# Nanobody mutants against toxin HicA

Target, toxin HicA: MDKKEIINKLTNNNKNIKYSYFCNIIESFGFVCKRQRGSHRIYSRIGISELINIQNVNGEVKPYQVKQFLYLVNKYNLEE

Starting nanobody, numbered sequentially along the chain: EVQLVESGGGLVQPGGSLRLSCAASGRTVPIELAGWFRQAPGKGRELVASINWSSGRTYYPDSVEGRFTISRDNAKRMVYLQMNSLRAEDTAVYYCAAEVEVTPYTPETYWGQGTQVTVSS

Structure prediction before any mutation:
């Protein structure tokens, strides 16, 4: 699935997204997990000053975390 | 505070290989992430490889995956980019970047001045 298809799907539905799935998506866009503490992972991408904090909430991520990722994809044109 | 100097650029024929090196000097703060970016004339700067310094985990965009390999040497504070199967579209100035964390959750990125790679017949 290419990055544009992934972004379209997340834009259309940011609810009930599995934690492991979303982390794999973020990593496929060049983000690297720098720290993991409890249910939280802190992601960074070289050249981007904003960090992303992803929390595992009963195996899922919250919609606002998906929105935060999509914001950075748009701001930094990460679709390739 | 941290200085990065790239080397290894040059002229190469299509299908050829080059190895870029990046030396980090100055203060010995821990590097968290390192990467290589490139910028072709009239285009924006794009990420072509990154590496988590401690874990060694890498990322490559589709345009270079399978052809480029990033690595690092912690003892020498060096970052490398092995570029194989080079194409004309890889022609660009290549920049080394390193991210350090001055305080927790406050990343700071340092950049080199760039090294030219030209792929031409």
């Amino acid at each position: 699935m290419d990055k544009k298809e992934i972004i379209n799907k997340l834009t259309n539905n940011n609810k009930n997204i599995k934690y492991s799935y979303f982390c794999n998506i973020i990593e496929s866009f060049g983000f690297v997990c720098k720290r993991q503490r409890g249910s939280h992972r802190i992601y960074s991408r070289i050249g981007i000053s904003e960090l992303i904090n992803i929390q595992n909430v009963n195996g899922e991520v919250k919609p606002y975390q998906v929105k935060q990722f999509l914001y950075l994809v748009n701001k930094y044109n990460l679709e390739e | 505070e941290v200085q990065l100097v790239e080397s290894g650029g040059g002229l190469v024929q299509p299908g050829g290989s080059l190895r870029l090196s990046c030396a980090a000097s100055g203060r010995t703060v821990p590097i968290e992430l390192a990467g290589w970016f490139r910028q072709a004339p009239g285009k924006g700067r794009e990420l072509v490889a990154s590496i988590n310094w401690s874990s060694g985990r890498t990322y490559y965009p589709d345009s270079v995956e399978g052809r480029f390999t990033i690595s690092r040497d912690n003892a020498k504070r060096m970052v490398y980019l092995q570029m194989n199967s080079l194409r004309a579209e890889d022609t660009a100035v290549y920049y080394c970047a390193a991210e350090v964390e001055v305080t927790p959750y406050t990343p700071e990125t340092y950049w080199g001045q760039g090294t030219q790679v030209t792929v031409s017949s």

All structures and outcomes here are model-based predictions that have not been tested in an experiment.

## CDR2 and CDR1

With Y59L, the nanobody was predicted to form its complex far less readily than the starting design, the initial baseline. Y59 in CDR2 had hydrogen-bonded to target K3 and rested against target F29 and G30, whereas the mutant had no reliable binding pose. Leucine lacks both the hydroxyl and the flat ring, and either loss may have mattered.

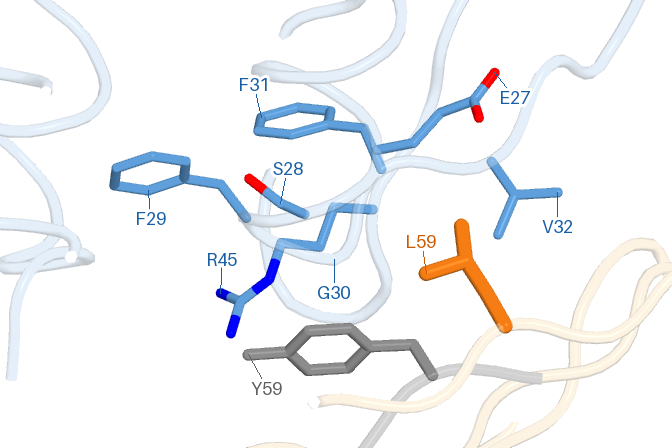
Binder Y59L near target S28, F29 and G30, with the old side chain gray, the new one orange and target residues blue. Only one of the repeated predictions is pictured each time, with dashes for its possible hydrogen bonds; a bond that most other predictions lack is treated as absent in the text.

The G35M mutant was expected to fall far short of the baseline in binding. G35 in CDR1 had only grazed target I46, and the mutant could not be placed with confidence. There was probably no room for a long side chain here.

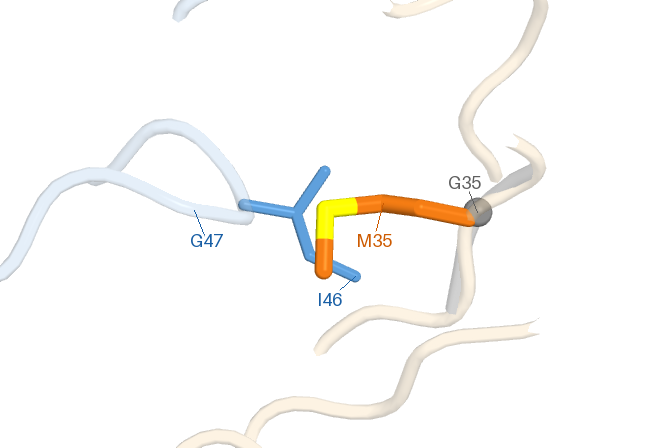
Binder G35M overlaid on the baseline pose, beside target I46 and G47.

Calculations indicated that A34G favored complex formation, and it entered the baseline. This CDR1 position made only marginal contact with target I46 both before and after, so the contacts did not explain the gain.

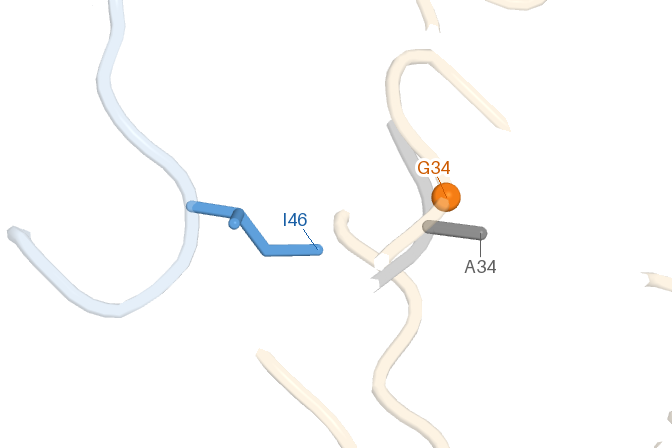
Binder A34G beside target I46.

## CDR3 and CDR2 along the target's strands and loops

Predicted engagement of the target waned sharply with P107L. P107 in CDR3 had packed against target S49 and L51, and the mutant gave no dependable pose. In this background, the loop may have needed proline's rigidity or compact shape.

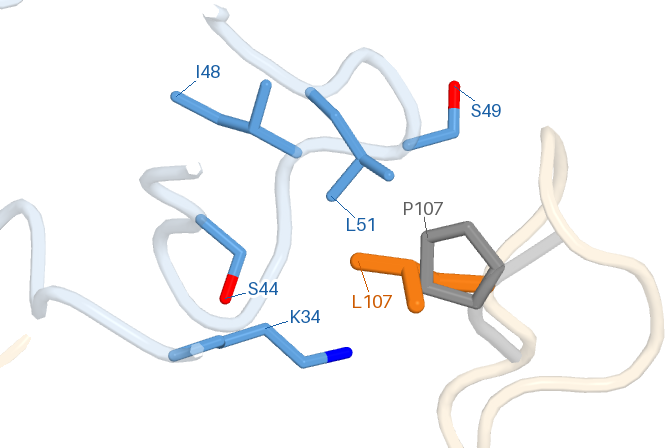
Binder P107L near target K34, S49 and L51.

The N52Q mutant was predicted to gain affinity and became the baseline. Like asparagine, glutamine at this CDR2 position packed against target V32 and hydrogen-bonded to the backbone of target C33. The extra methylene may have let the amide reach that strand more comfortably, though the contacts themselves were the same.

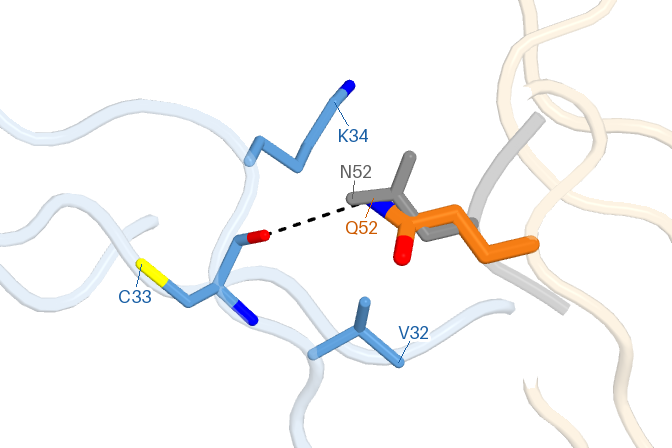
Binder N52Q beside target V32, C33 and K34.

Once E99S was introduced, the modelled interaction remained about as strong, so the baseline was kept. E99 in CDR3 had formed a salt bridge with target K34, hydrogen-bonded to target S44 and packed against target I46. Serine merely brushed I46. Elsewhere, binder L33 gained packing against target R45, and binder Y59 gained packing and a hydrogen bond to the backbone at target S28, which may have offset the losses.

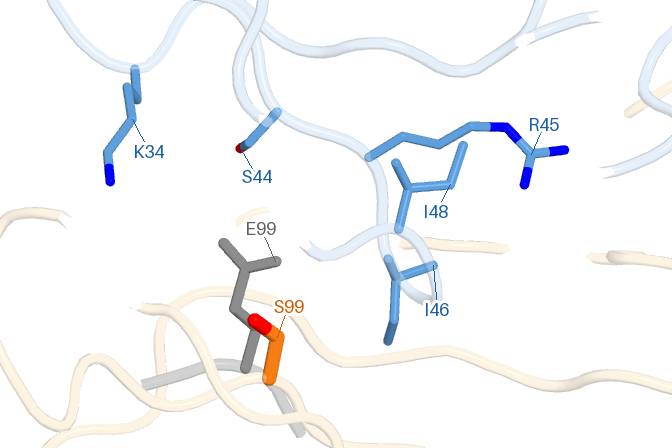
Binder E99S near target K34, S44 and I46.

When P107L was made on the A34G/N52Q baseline, the complex was predicted to form less readily. Leucine kept proline's contact with target L51 and also reached target K34, while binder E99 lost its bonds to target K34 and S44. This suggested that leucine and glutamate competed for the space around the lysine.

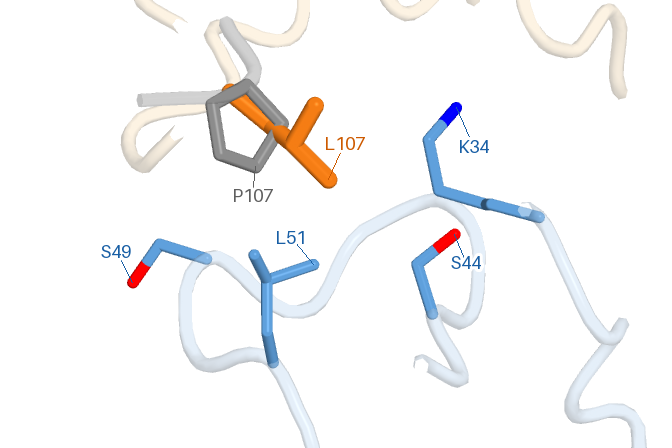
Binder P107L among target K34, S44, S49 and L51.

Given S50D, binding was expected to fall well below the baseline. S50 in CDR2 had lightly touched target I46. Aspartate pressed against it, and binder L47 in the framework lost its own contact with that isoleucine. A larger, charged group probably fitted poorly in this hydrophobic packing.

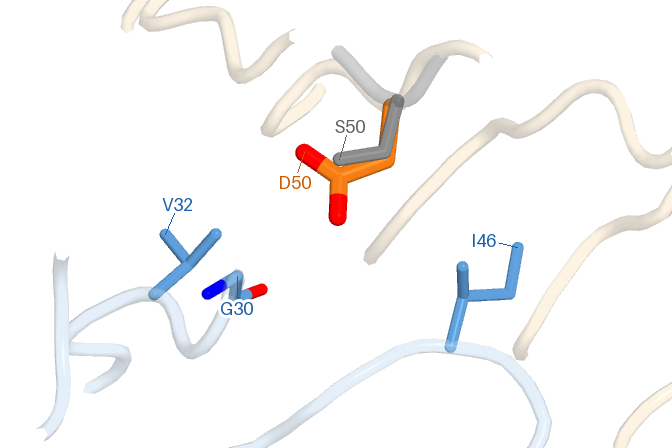
Binder S50D near target G30, V32 and I46.

The calculations showed E101Y strongly disfavoring complex formation. E101 in CDR3 had made salt bridges with target K34 and R35, whereas tyrosine only lay against K34. A neutral ring was apparently a poor substitute for a carboxylate facing this basic patch.

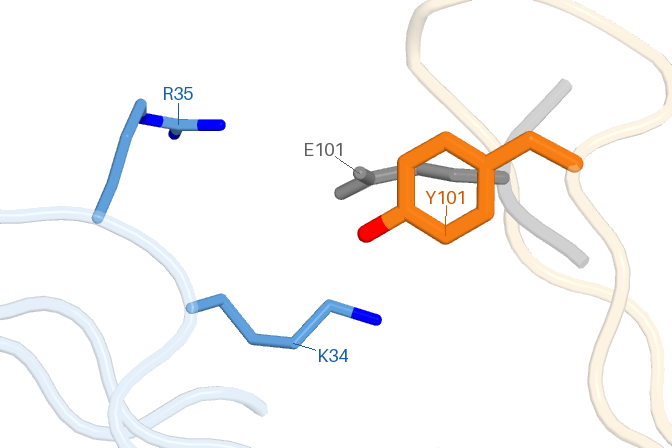
Binder E101Y beside target K34 and R35.

## Combinations across the CDRs

Modelled engagement dropped steeply for L33F/G34R/Y59K, which had no credible pose. In the baseline, binder L33 had packed against target V32 and I46, G34 had skimmed I46, and Y59 had contacted target K3, F29 and G30. Added bulk in CDR1 or a positive charge near K3 could have been responsible, but the effects could not be separated.

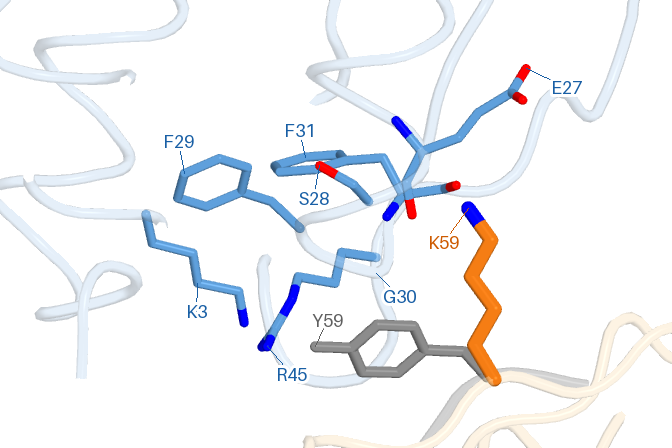
Binder Y59K from L33F/G34R/Y59K, overlaid on the baseline pose near target K3, F29 and G30.

The L33Y/Y59K/P107L mutant was predicted to lose much of its affinity, and its placement was also uncertain. It put a larger ring where binder L33 had met target V32 and I46, removed the tyrosine facing target K3, and replaced the proline against target L51. P107L had already been unfavorable on this baseline, but the shares of the other mutations were unknown.

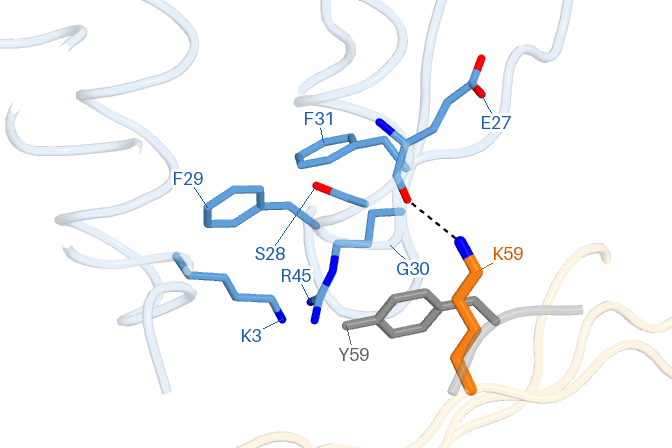
Binder Y59K from L33Y/Y59K/P107L, near target K3, F29 and G30.

Once E99S/P107L/E108K was introduced, the predicted interaction strengthened, and all three CDR3 mutations were carried forward. S99 gave up glutamate's bonds to target K34 and S44 and only grazed target I46 and G47. L107 kept the packing against target L51 and added a backbone-to-backbone hydrogen bond with target S49. Position 108 had no stable target contact as either glutamate or lysine. Binder L33 shifted from target V32 toward S44 and R45, binder S50 settled against I46, and binder E101 lost its salt bridge to target R35.

Separately, E99S had been neutral and P107L unfavorable. Shortening residue 99 may have removed its conflict with the leucine, but E108K was never tested alone and could also have contributed.

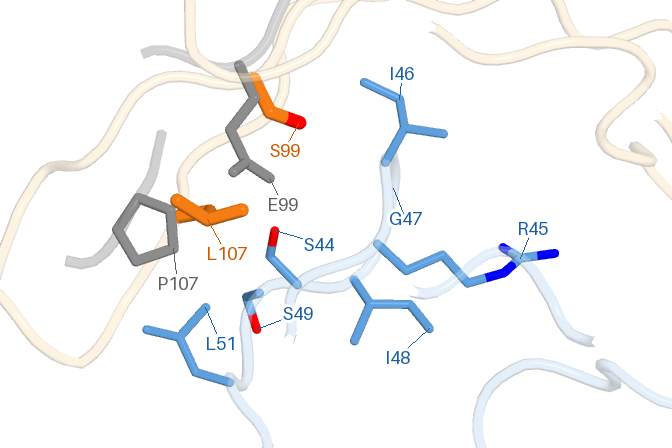
Binder E99S and P107L from E99S/P107L/E108K, near target I46, G47, S49 and L51.

With G35R/A98I/Y105P, the complex was predicted to form much less readily, and no trustworthy pose emerged. The original residues had made only glancing contacts, G35 and A98 with target I46 and Y105 with target S49, E50 and L51. Crowding at position 35 would be consistent with G35M, although a bulkier residue 98 or a proline in CDR3 might also have distorted the binding surface.

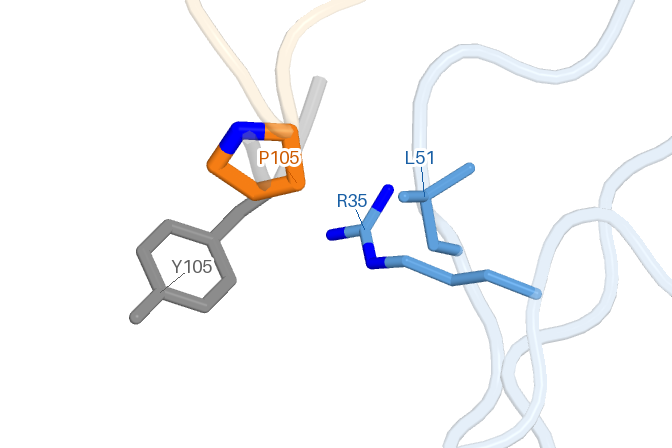
Binder Y105P from G35R/A98I/Y105P, overlaid on the baseline pose near target R35 and L51.

## The target's I46 to L51 loop and the CDR2 face

The L107T mutant was expected to roughly equal the baseline in binding and was not adopted. Threonine retained the backbone hydrogen bond with target S49 and traded packing against target L51 for a hydrogen bond to the backbone of target I48. Binder L33 regained target V32, while binder S50 lost its packing against target I46. In this background, a polar contact could apparently stand in for the hydrophobic one.

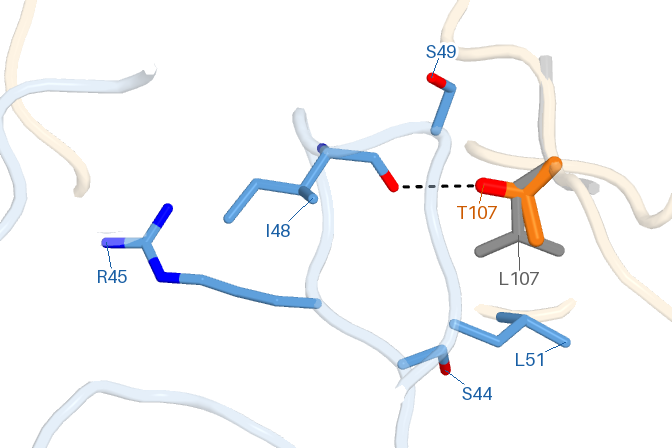
Binder L107T beside target I48, S49 and L51.

By calculation, S50N heavily disfavored complex formation. Asparagine packed against target I46 as serine had and added a hydrogen bond to the backbone of target G30, but binder P104 lost its backbone hydrogen bond to target R35. Since neutral asparagine fared poorly just as aspartate had, charge alone was an unlikely explanation. Both were probably too large for the site.

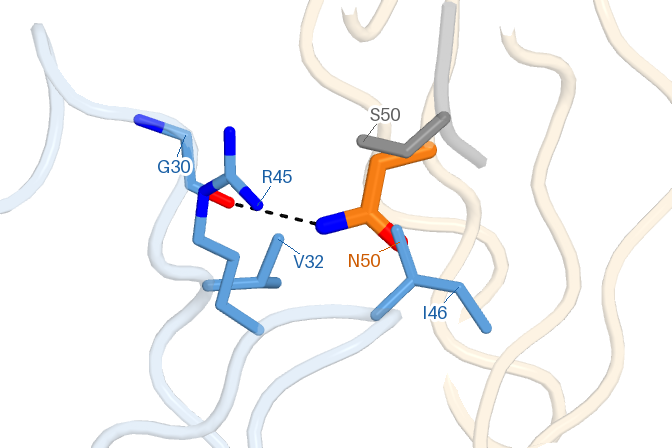
Binder S50N near target G30, V32 and I46.

Predicted engagement waned with R57K/Y59F/L107P. R57 in CDR2 had only just reached target V32, and lysine made no lasting contact. F59 kept the packing against target S28, F29 and G30 but, lacking a hydroxyl, lost the hydrogen bonds to target K3 and the S28 backbone. P107 packed against target S49 and L51 but, with no backbone NH to donate, lost the hydrogen bond to S49. The binder's S50 packing against target I46 and P104 bond to target R35 also disappeared. No single mutation could be assigned the decline.

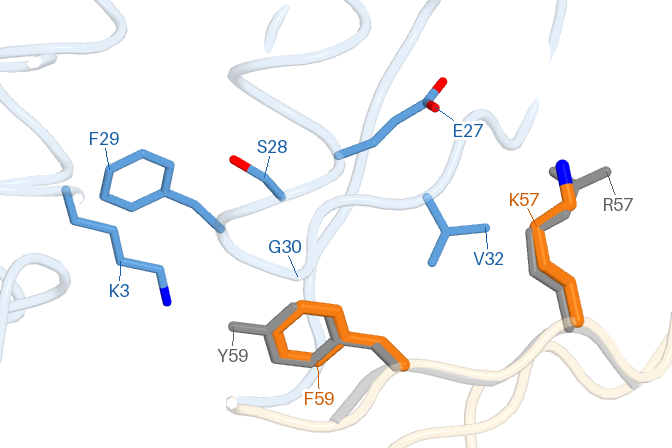
Binder Y59F and R57K from R57K/Y59F/L107P, near target K3, S28, F29, G30 and V32.

## The complex as a whole

The best design was A34G/N52Q/E99S/P107L/E108K, which had a confidently modelled interface and was predicted to bind far better than the starting nanobody.

Final sequence: EVQLVESGGGLVQPGGSLRLSCAASGRTVPIELGGWFRQAPGKGRELVASIQWSSGRTYYPDSVEGRFTISRDNAKRMVYLQMNSLRAEDTAVYYCAASVEVTPYTLKTYWGQGTQVTVSS

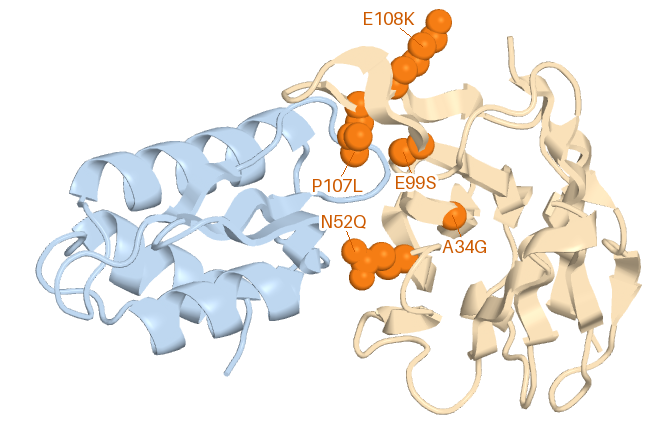
The final complex, with the target pale blue, the binder pale orange and the side chains that differ from the start as orange spheres.

The predictions favored a snug, mostly hydrophobic surround for target I46, supplied by binder L33, F37, L47, S50 and A97. Small residues suited the positions nearby: glycine at 34 and 35, and serine at 50. On the CDR2 face, they favored Q52 against target V32 and the C33 backbone, and Y59 with its ring on target S28 to G30 and its hydroxyl available to target K3.

Target K34 was best met by acidic side chains, with binder E101 and E32 forming salt bridges in the final model, while E99 was dispensable. CDR3 also held the target through backbone hydrogen bonds, from binder P104 to R35, L107 to S49 and T109 to G47. Leucine and threonine served about equally at 107 alongside S99 and K108.

The changes to avoid, according to the predictions, were enlarging binder positions 35 or 50, replacing Y59, swapping the charge at 101 for an aromatic ring, and introducing L107 while E99 remained.